The target is a type II toxin-antitoxin system PemK/MazF family toxin from Acetobacteraceae.

Target sequence: MRRGDIVLIADRGGGDYAGKPRPAVIVQSELFPETNSITLCLLTTHMSGAPLLRVAVEPGERSGLRNTSHIQIEKLTTIRRDRVAATIGRISTEESLALNRSLAVFLGFG

Starting nanobody, numbered sequentially along the chain: QVQLVESGGGLVQAEGSLRLSCLVSGDISSTGALGWYRQAPGKQREFVARIIRSGITDYADSVRGRFTISKDNSKKTLYLQMGSLQPEDTAVYYCRLGDSRSYWGQGTQVTVSS

This is the structural model for those sequences.
Amino acid sequence: MRRGDIVLIADRGGGDYAGKPRPAVIVQSELFPETNSITLCLLTTHMSGAPLLRVAVEPGERSGLRNTSHIQIEKLTTIRRDRVAATIGRISTEESLALNRSLAVFLGFG
Amino acid sequence: QVQLVESGGGLVQAEGSLRLSCLVSGDISSTGALGWYRQAPGKQREFVARIIRSGITDYADSVRGRFTISKDNSKKTLYLQMGSLQPEDTAVYYCRLGDSRSYWGQGTQVTVSS
Repeated sequence: MRRGDIVLIADRGGGDYAGKPRPAVIVQSELFPETNSITLCLLTTHMSGAPLLRVAVEPGERSGLRNTSHIQIEKLTTIRRDRVAATIGRISTEESLALNRSLAVFLGFG
Repeated sequence: QVQLVESGGGLVQAEGSLRLSCLVSGDISSTGALGWYRQAPGKQREFVARIIRSGITDYADSVRGRFTISKDNSKKTLYLQMGSLQPEDTAVYYCRLGDSRSYWGQGTQVTVSS
């Protein structure tokens, strides 16, 4: 698992969907492989909410996504590595740059 | 060091059925999803179906209800049961193991005649 991987996680959360895996993007650096956990951002196909906190990810062979999805920048989540059920693809270089910019703004980096 | 070998393709009449097989060899204990993709002449390769480690499946809308993906872990084999085949299903079908490194089989030709 590397930063930019698109994964399906076993979503127990506060969820409306028991047992349905949720897509997410790994945001944790691969320099920290020893952690028992991994930090990621959830993906959604829903457009409502906080559009300034959304980074679009194109569907297709590279991403493994079937529909245009959005990285939810404020949904930084740390989970156990064994809750990652599958890796299905990766974000593009352009999407990674947009992710980097949006995370830096959200986290207050100057 | 993962190898994927597809078989079961061929010529079939419209409304017919085929079962594709993909023999997976090498270390596959990863979280990678197993799936089928297809490429028709002059088109981009497209998603068909995927199954993850837990057994949860996903299908392209164009094949939902007609195709069934499954796996047999003891035989290390991924299957695609294709029913109600139409000429539009004509393509080379590829087995894929998706993780940070994508692994693809060589493909097997499926031709559906009218």

Nothing here was measured: all structures and effects on binding are a model's predictions.

## Variant 1

Q: What does T31D, in the nanobody's CDR1, do to binding?

A: It is predicted to diminish binding. Thr31 rests against target Ala86 and hydrogen-bonds to target Thr87, including backbone to backbone. With aspartate, no reliable pose emerges. A charge may be hard to accommodate so close to this target strand.

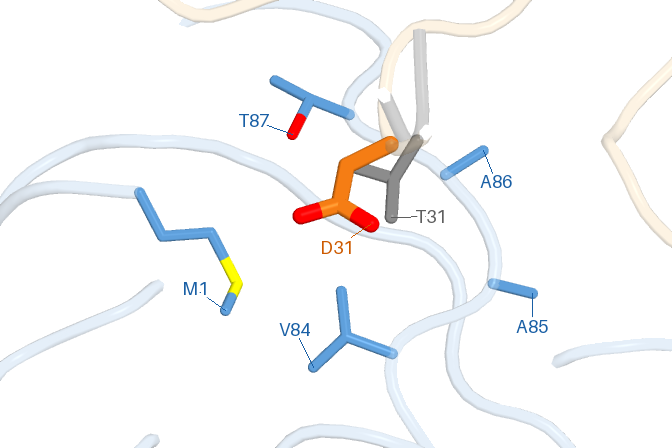
T31D near target Ala86 and Thr87, with the old side chain gray, the new one orange and target residues blue. Dashes in these pictures mark polar contacts in a single prediction; the text counts only contacts that most of the models share.

## Variant 2

Q: How do D99I and S100E in CDR3 fare?

A: The variant is predicted to bind much worse, and its placement is uncertain. Binder Asp99 only grazes target Thr87, while Ser100 hydrogen-bonds to target Asp5. Glutamate could repel Asp5, though either mutation may be responsible.

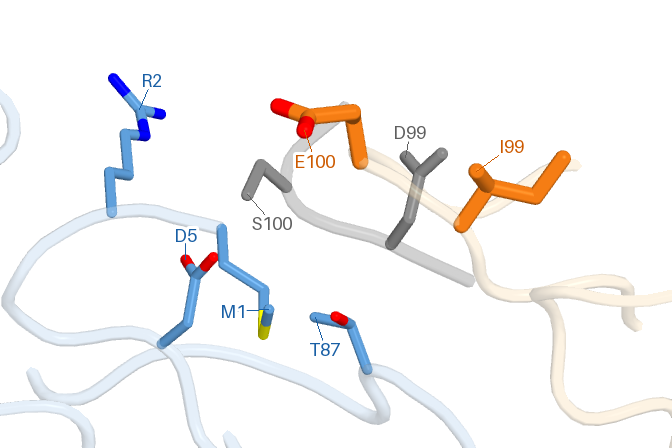
D99I and S100E near target Arg2, Asp5 and Thr87.

## Variant 3

Q: What about A33I in CDR1, with D99L and S100R?

A: They are predicted to diminish binding sharply. Arginine could in principle pair with target Asp5, but no dependable complex is modelled. Binder Ala33 lies just off target Ala86 to Ile88, where isoleucine may lack room.

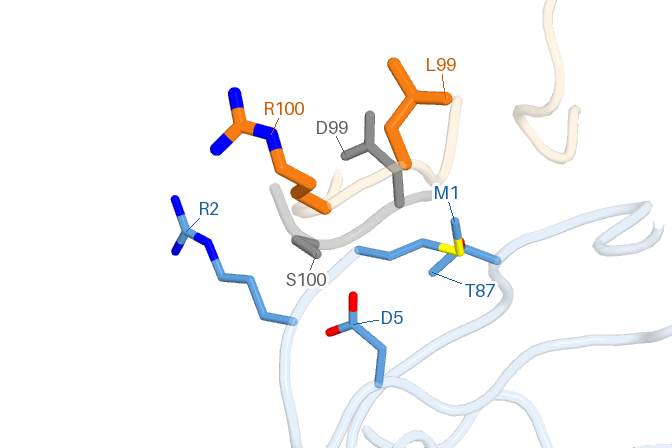
D99L and S100R, overlaid on the baseline pose, near target Arg2, Asp5 and Thr87.

## Variant 4

Q: What follows from R50Y in CDR2, together with S100Y?

A: Predicted binding is far worse, with no settled pose. Binder Arg50 hydrogen-bonds to the backbone of target Gly64 and lies against Ile88. A rigid ring may be unable to do both, and Ser100's bond to target Asp5 is also at stake.

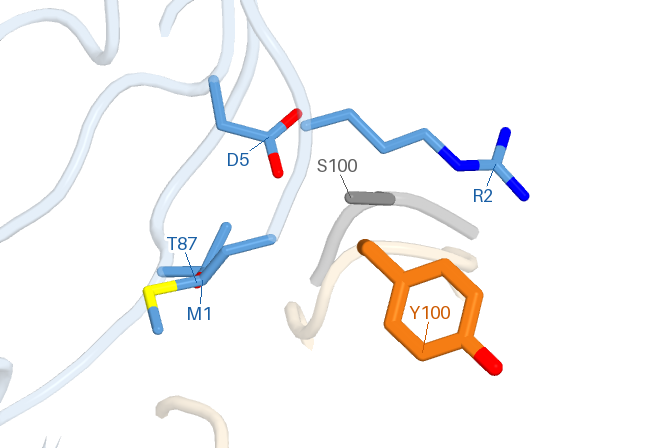
S100Y, overlaid on the baseline pose, near target Arg2 and Asp5.

## Variant 5

Q: How does G32Y in CDR1 combine with I56V in CDR2?

A: The pair is predicted to bind much worse and cannot be placed confidently. Binder Gly32 skims target Thr87, and Ile56 leans on target Pro21. Tyrosine might crowd the strand, while valine offers Pro21 less surface.

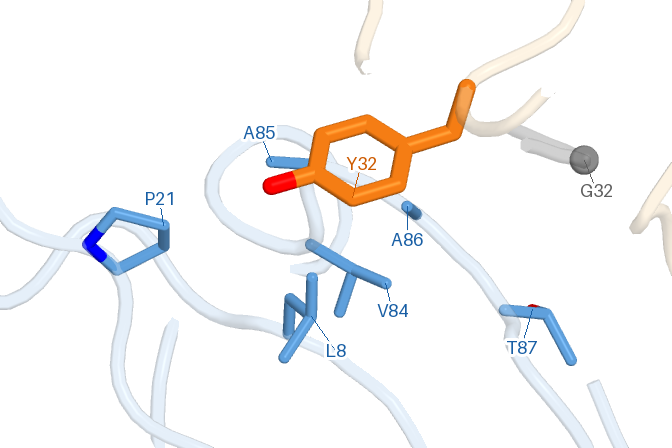
G32Y, overlaid on the baseline pose, near target Ala86 and Thr87.

## Variant 6

Q: What happens with Y59R in CDR2 and R96G in CDR3?

A: They are predicted to diminish binding greatly, leaving the pose unresolved. Binder Tyr59 bonds to target Arg66 through its backbone, and Arg96 only brushes target Glu61 and Ile88. These contacts explain little, although glycine could loosen the base of CDR3.

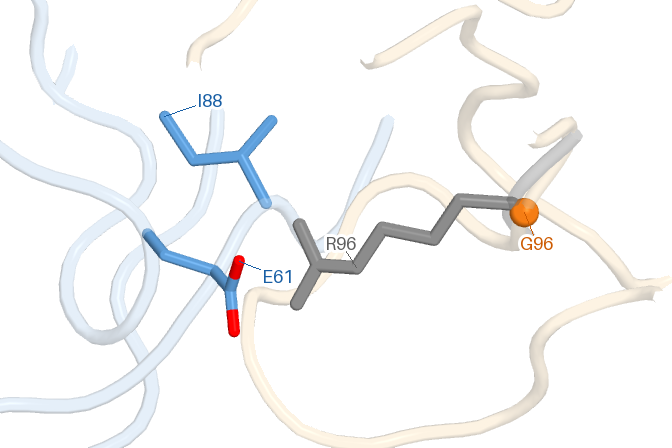
R96G, overlaid on the baseline pose, near target Glu61 and Ile88.

## Variant 7

Q: What is the effect of I56Y alone?

A: It is predicted to boost binding greatly and becomes the baseline. Isoleucine packs against target Pro21, whereas tyrosine covers both Lys20 and Pro21. Its broad ring probably suits the proline and the lysine's hydrocarbon stem. Elsewhere, binder Arg45 gains packing against target Glu61, and binder Arg53 gains a hydrogen bond to the backbone of target Asp82.

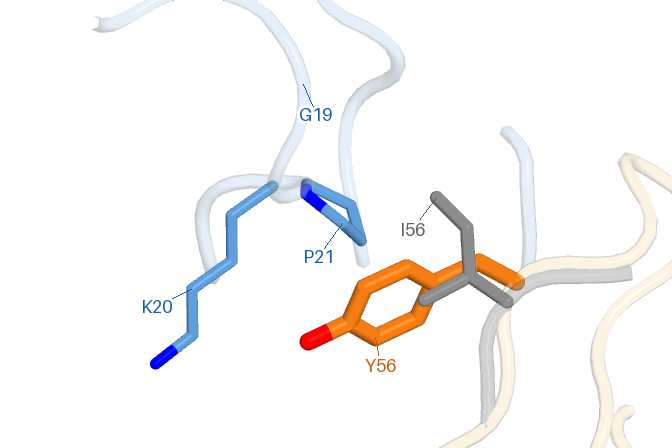
I56Y beside target Lys20 and Pro21.

## Variant 8

Q: How do I52F and Y56S in CDR2, plus S100Y, compare with the baseline?

A: The variant is predicted to bind far worse, without a trustworthy pose. Serine removes the ring covering target Lys20 and Pro21. Binder Ile52 sits against target Pro21 and Ala86, where phenylalanine may be too large.

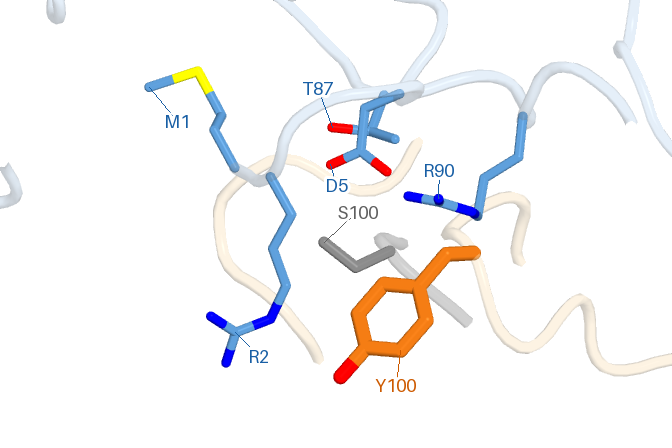
S100Y near target Arg2, Asp5 and Arg90.

## Variant 9

Q: And I52S, Y56S and S100W?

A: These are predicted to diminish binding severely, and the docking is again uncertain. The serines plausibly strip away packing around target Pro21, while tryptophan replaces the small partner of target Asp5. Their effects cannot be separated.

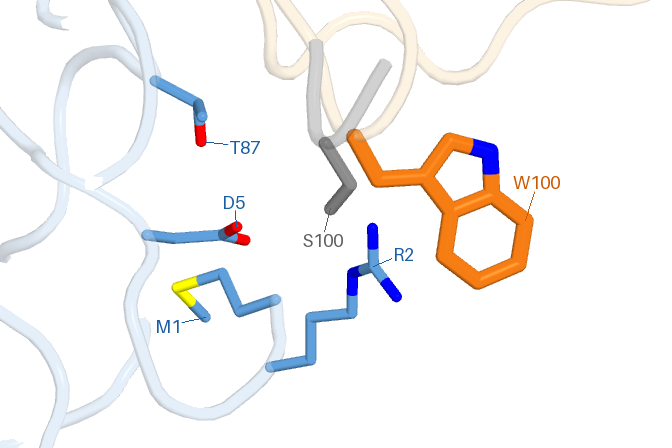
S100W, overlaid on the baseline pose, near target Arg2 and Asp5.

## Variant 10

Q: What does I52Y do by itself?

A: It is predicted to bind much worse, with no clear pose. This mutation stands alone, so the loss belongs to binder position 52. The space by target Pro21 and Ala86 seems to fit isoleucine but not a long, polar-tipped ring.

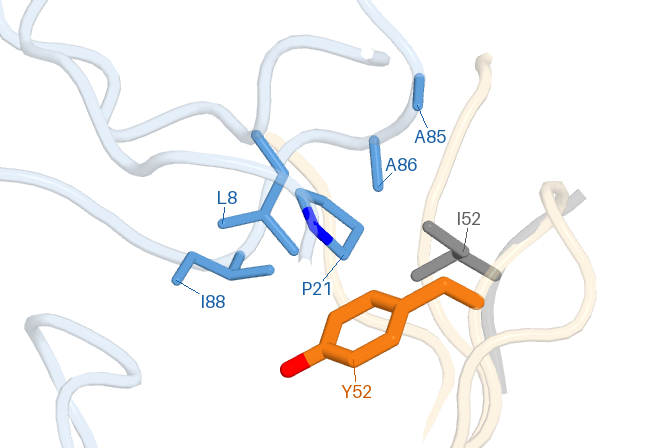
I52Y near target Leu8, Pro21 and Ala86.

## Variant 11

Q: What comes of pairing R50Y with Y59Q?

A: Predicted binding is much worse. Binder Tyr50 meets target Leu8 but gives up arginine's contacts with Gly64 and Ile88, and binder Arg53 loses its bond to target Asp82. Gln59 keeps the backbone bond to target Arg66, making position 50 the likelier cause.

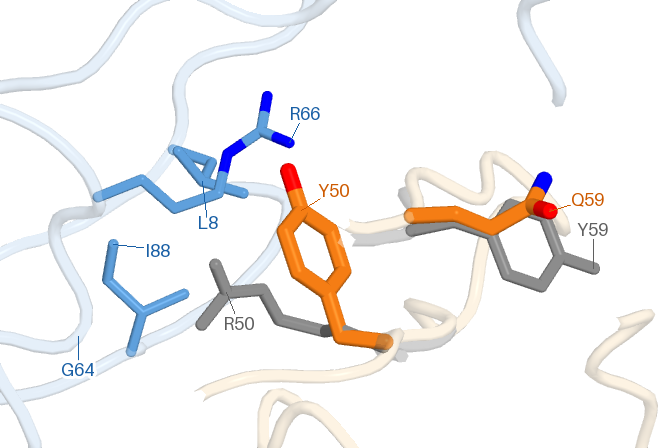
R50Y and Y59Q near target Leu8, Gly64, Arg66 and Ile88.

## Variant 12

Q: How does Y59F affect binding?

A: It is predicted to leave binding about the same, so the baseline stays. Phe59 keeps the hydrogen bond to target Arg66. That bond uses the binder's backbone, which probably makes tyrosine's hydroxyl dispensable.

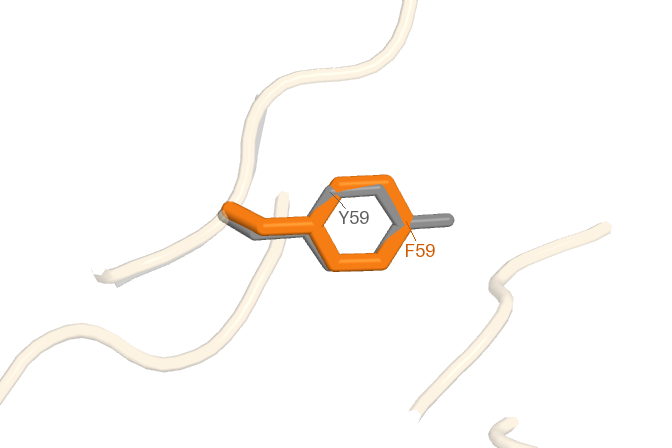
Y59F, with no target residue close enough to be drawn.

## Variant 13

Q: What do R50K and Y56F do together?

A: They are predicted to diminish binding. Binder Phe56 still covers target Lys20 and Pro21, but Lys50 only grazes target Leu8, Gly64 and Ile88. Binder Arg53's bond to target Asp82 also disappears. Positive charge alone seems insufficient at position 50, though the missing hydroxyl at 56 may contribute.

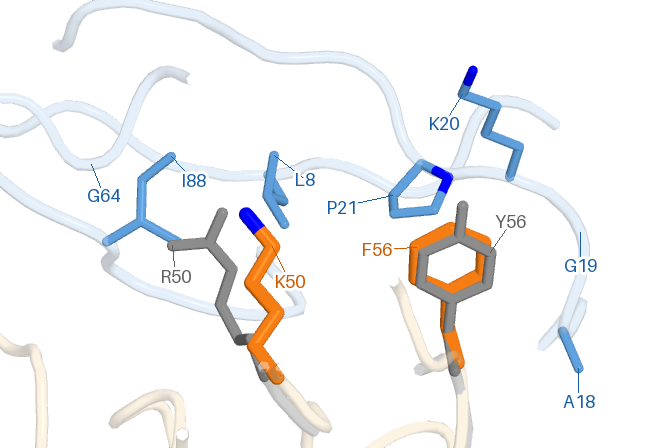
R50K and Y56F near target Lys20, Pro21, Gly64 and Ile88.

## Variant 14

Q: How does the nanobody respond to A33Q and R96G?

A: It is predicted to bind far worse, and no convincing pose is found. Glutamine may crowd target Ala86 to Ile88. Glycine removes the hydrogen bonds that binder Arg96 makes in this baseline to the backbones of target Glu61 and Ile88, and adds flexibility.

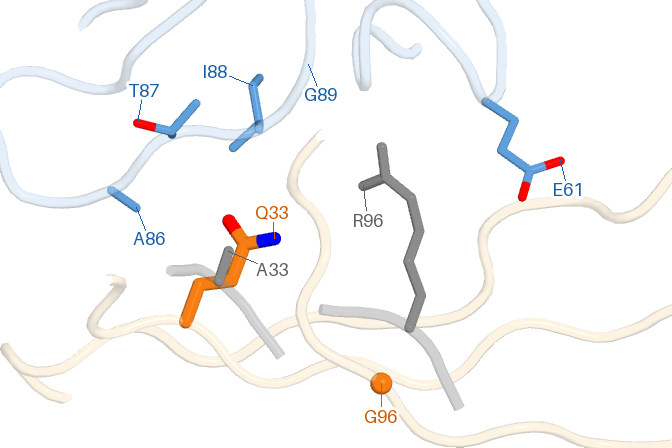
A33Q and R96G near target Glu61, Thr87 and Ile88.

## Variant 15

Q: What about G32A in CDR1 with G98F in CDR3?

A: They are predicted to boost binding, and both are carried forward. Binder Gly98 scarcely reaches the target, whereas Phe98 lies along target Thr87, Ile88, Gly89 and Arg90. Binder Thr31 and Arg53 gain packing against target Ala85, as does Ala33 against Ile88, while Ser100 loses its bond to target Asp5. Position 32 has no steady contact before or after, so the ring is the likelier contributor, though it is not tested alone.

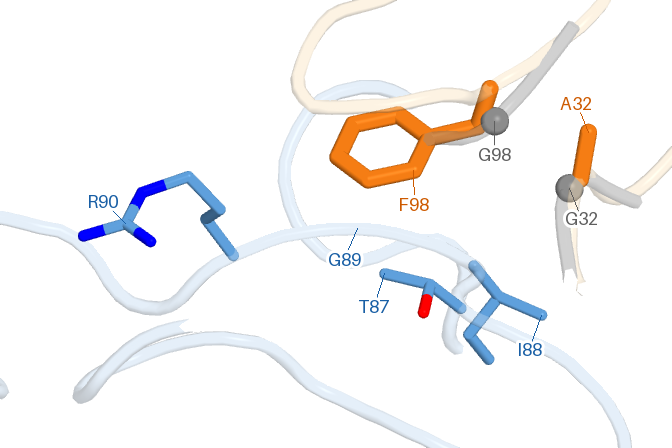
G32A and G98F with target Thr87, Ile88, Gly89 and Arg90.

## Variant 16

Q: How do R50W, R53M and D58A, all in CDR2, fare?

A: The trio is predicted to diminish binding heavily, and the pose becomes unreliable. It removes the side chains that hydrogen-bond to the target backbone at Gly64 (from Arg50) and at Asp82 and Val84 (from Arg53). Binder Asp58's salt bridge with target Arg66 goes too, so no single loss can be blamed.

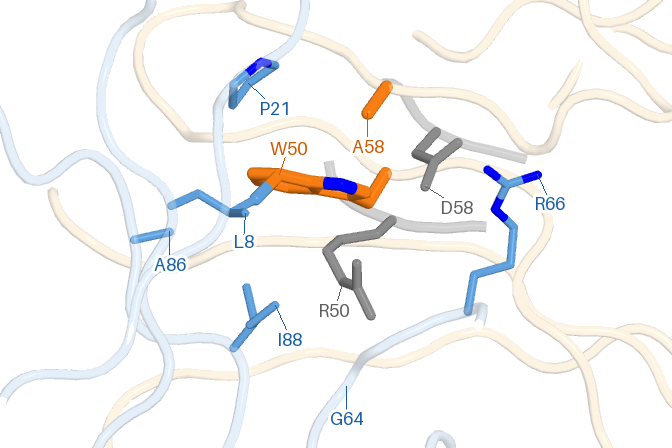
R50W and D58A near target Gly64, Arg66 and Ile88.

## Variant 17

Q: What results from R53V, Y59F and R96Q?

A: The variant is predicted to bind better and becomes the baseline. Binder Val53 and Gln96 make no lasting target contact, giving up both arginines' bonds to the target backbone. Binder Ile52 loses packing against target Leu8 and Pro21, while Phe59 keeps its backbone bond to target Arg66. The contacts do not explain the gain, but evidently neither arginine is essential.

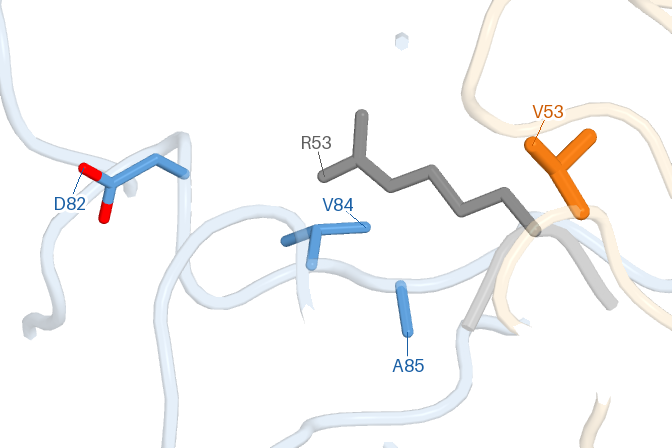
R53V near target Asp82, Val84 and Ala85.

## Variant 18

Q: What do T31L, R50S and Y56V do?

A: They are predicted to bind much worse, with no well-defined pose. Leucine may disturb Thr31's fit against target Ala86 and Thr87. Serine probably cannot reach target Gly64 and Ile88, and valine offers less cover for target Lys20 and Pro21.

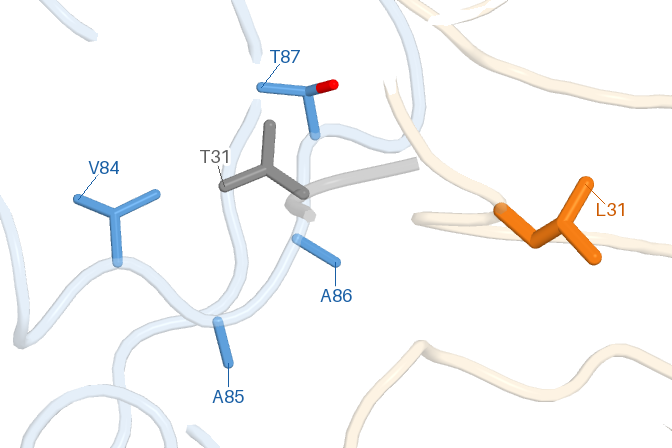
T31L, overlaid on the baseline pose, near target Ala86 and Thr87.

## The resulting design

Variant 17 is the best overall, carrying G32A, R53V, I56Y, Y59F, R96Q and G98F. It has a confidently modelled interface and is predicted to bind far better than the starting nanobody.

Final sequence: QVQLVESGGGLVQAEGSLRLSCLVSGDISSTAALGWYRQAPGKQREFVARIIVSGYTDFADSVRGRFTISKDNSKKTLYLQMGSLQPEDTAVYYCQLFDSRSYWGQGTQVTVSS

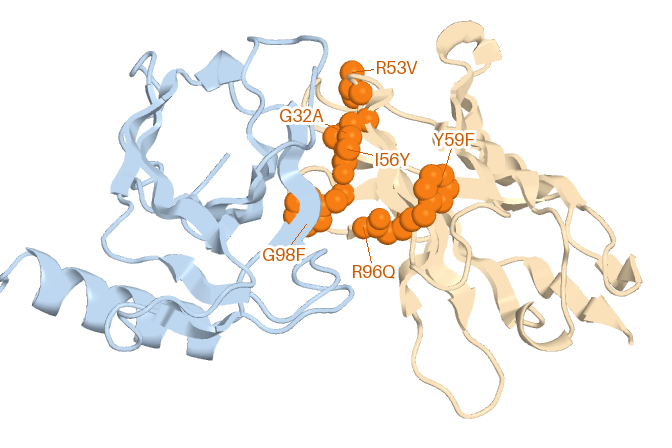
The final complex, with the target pale blue, the binder pale orange and side chains that differ from the start as orange spheres.

## What the target wants

The predictions favor close packing along the target strand from Ala85 to Arg90: threonine at binder position 31, pairing backbones with Thr87, isoleucine at 52 and phenylalanine at 98. They also favor an aromatic ring at 56 over target Lys20 and Pro21, where tyrosine gives the clearest single gain, and arginine at 50 to span target Gly64 and Ile88.

Charge pairs complete the modelled interface. Binder Asp58 and Asp61 meet target Arg66, which also packs against binder Phe47. Binder Arg45 pairs with target Glu61, supported by Tyr37 and Trp104. Apart from Asp58, these binder residues are never varied. Position 59 accepts tyrosine or phenylalanine, and 53 and 96 need not be arginine.

The predictions argue against aspartate at 31 and tyrosine at 52. On evidence from combined mutations only, they also disfavor replacing Arg50, small side chains at 56, glycine at 96, tyrosine at 32, and larger residues at 33 or 100.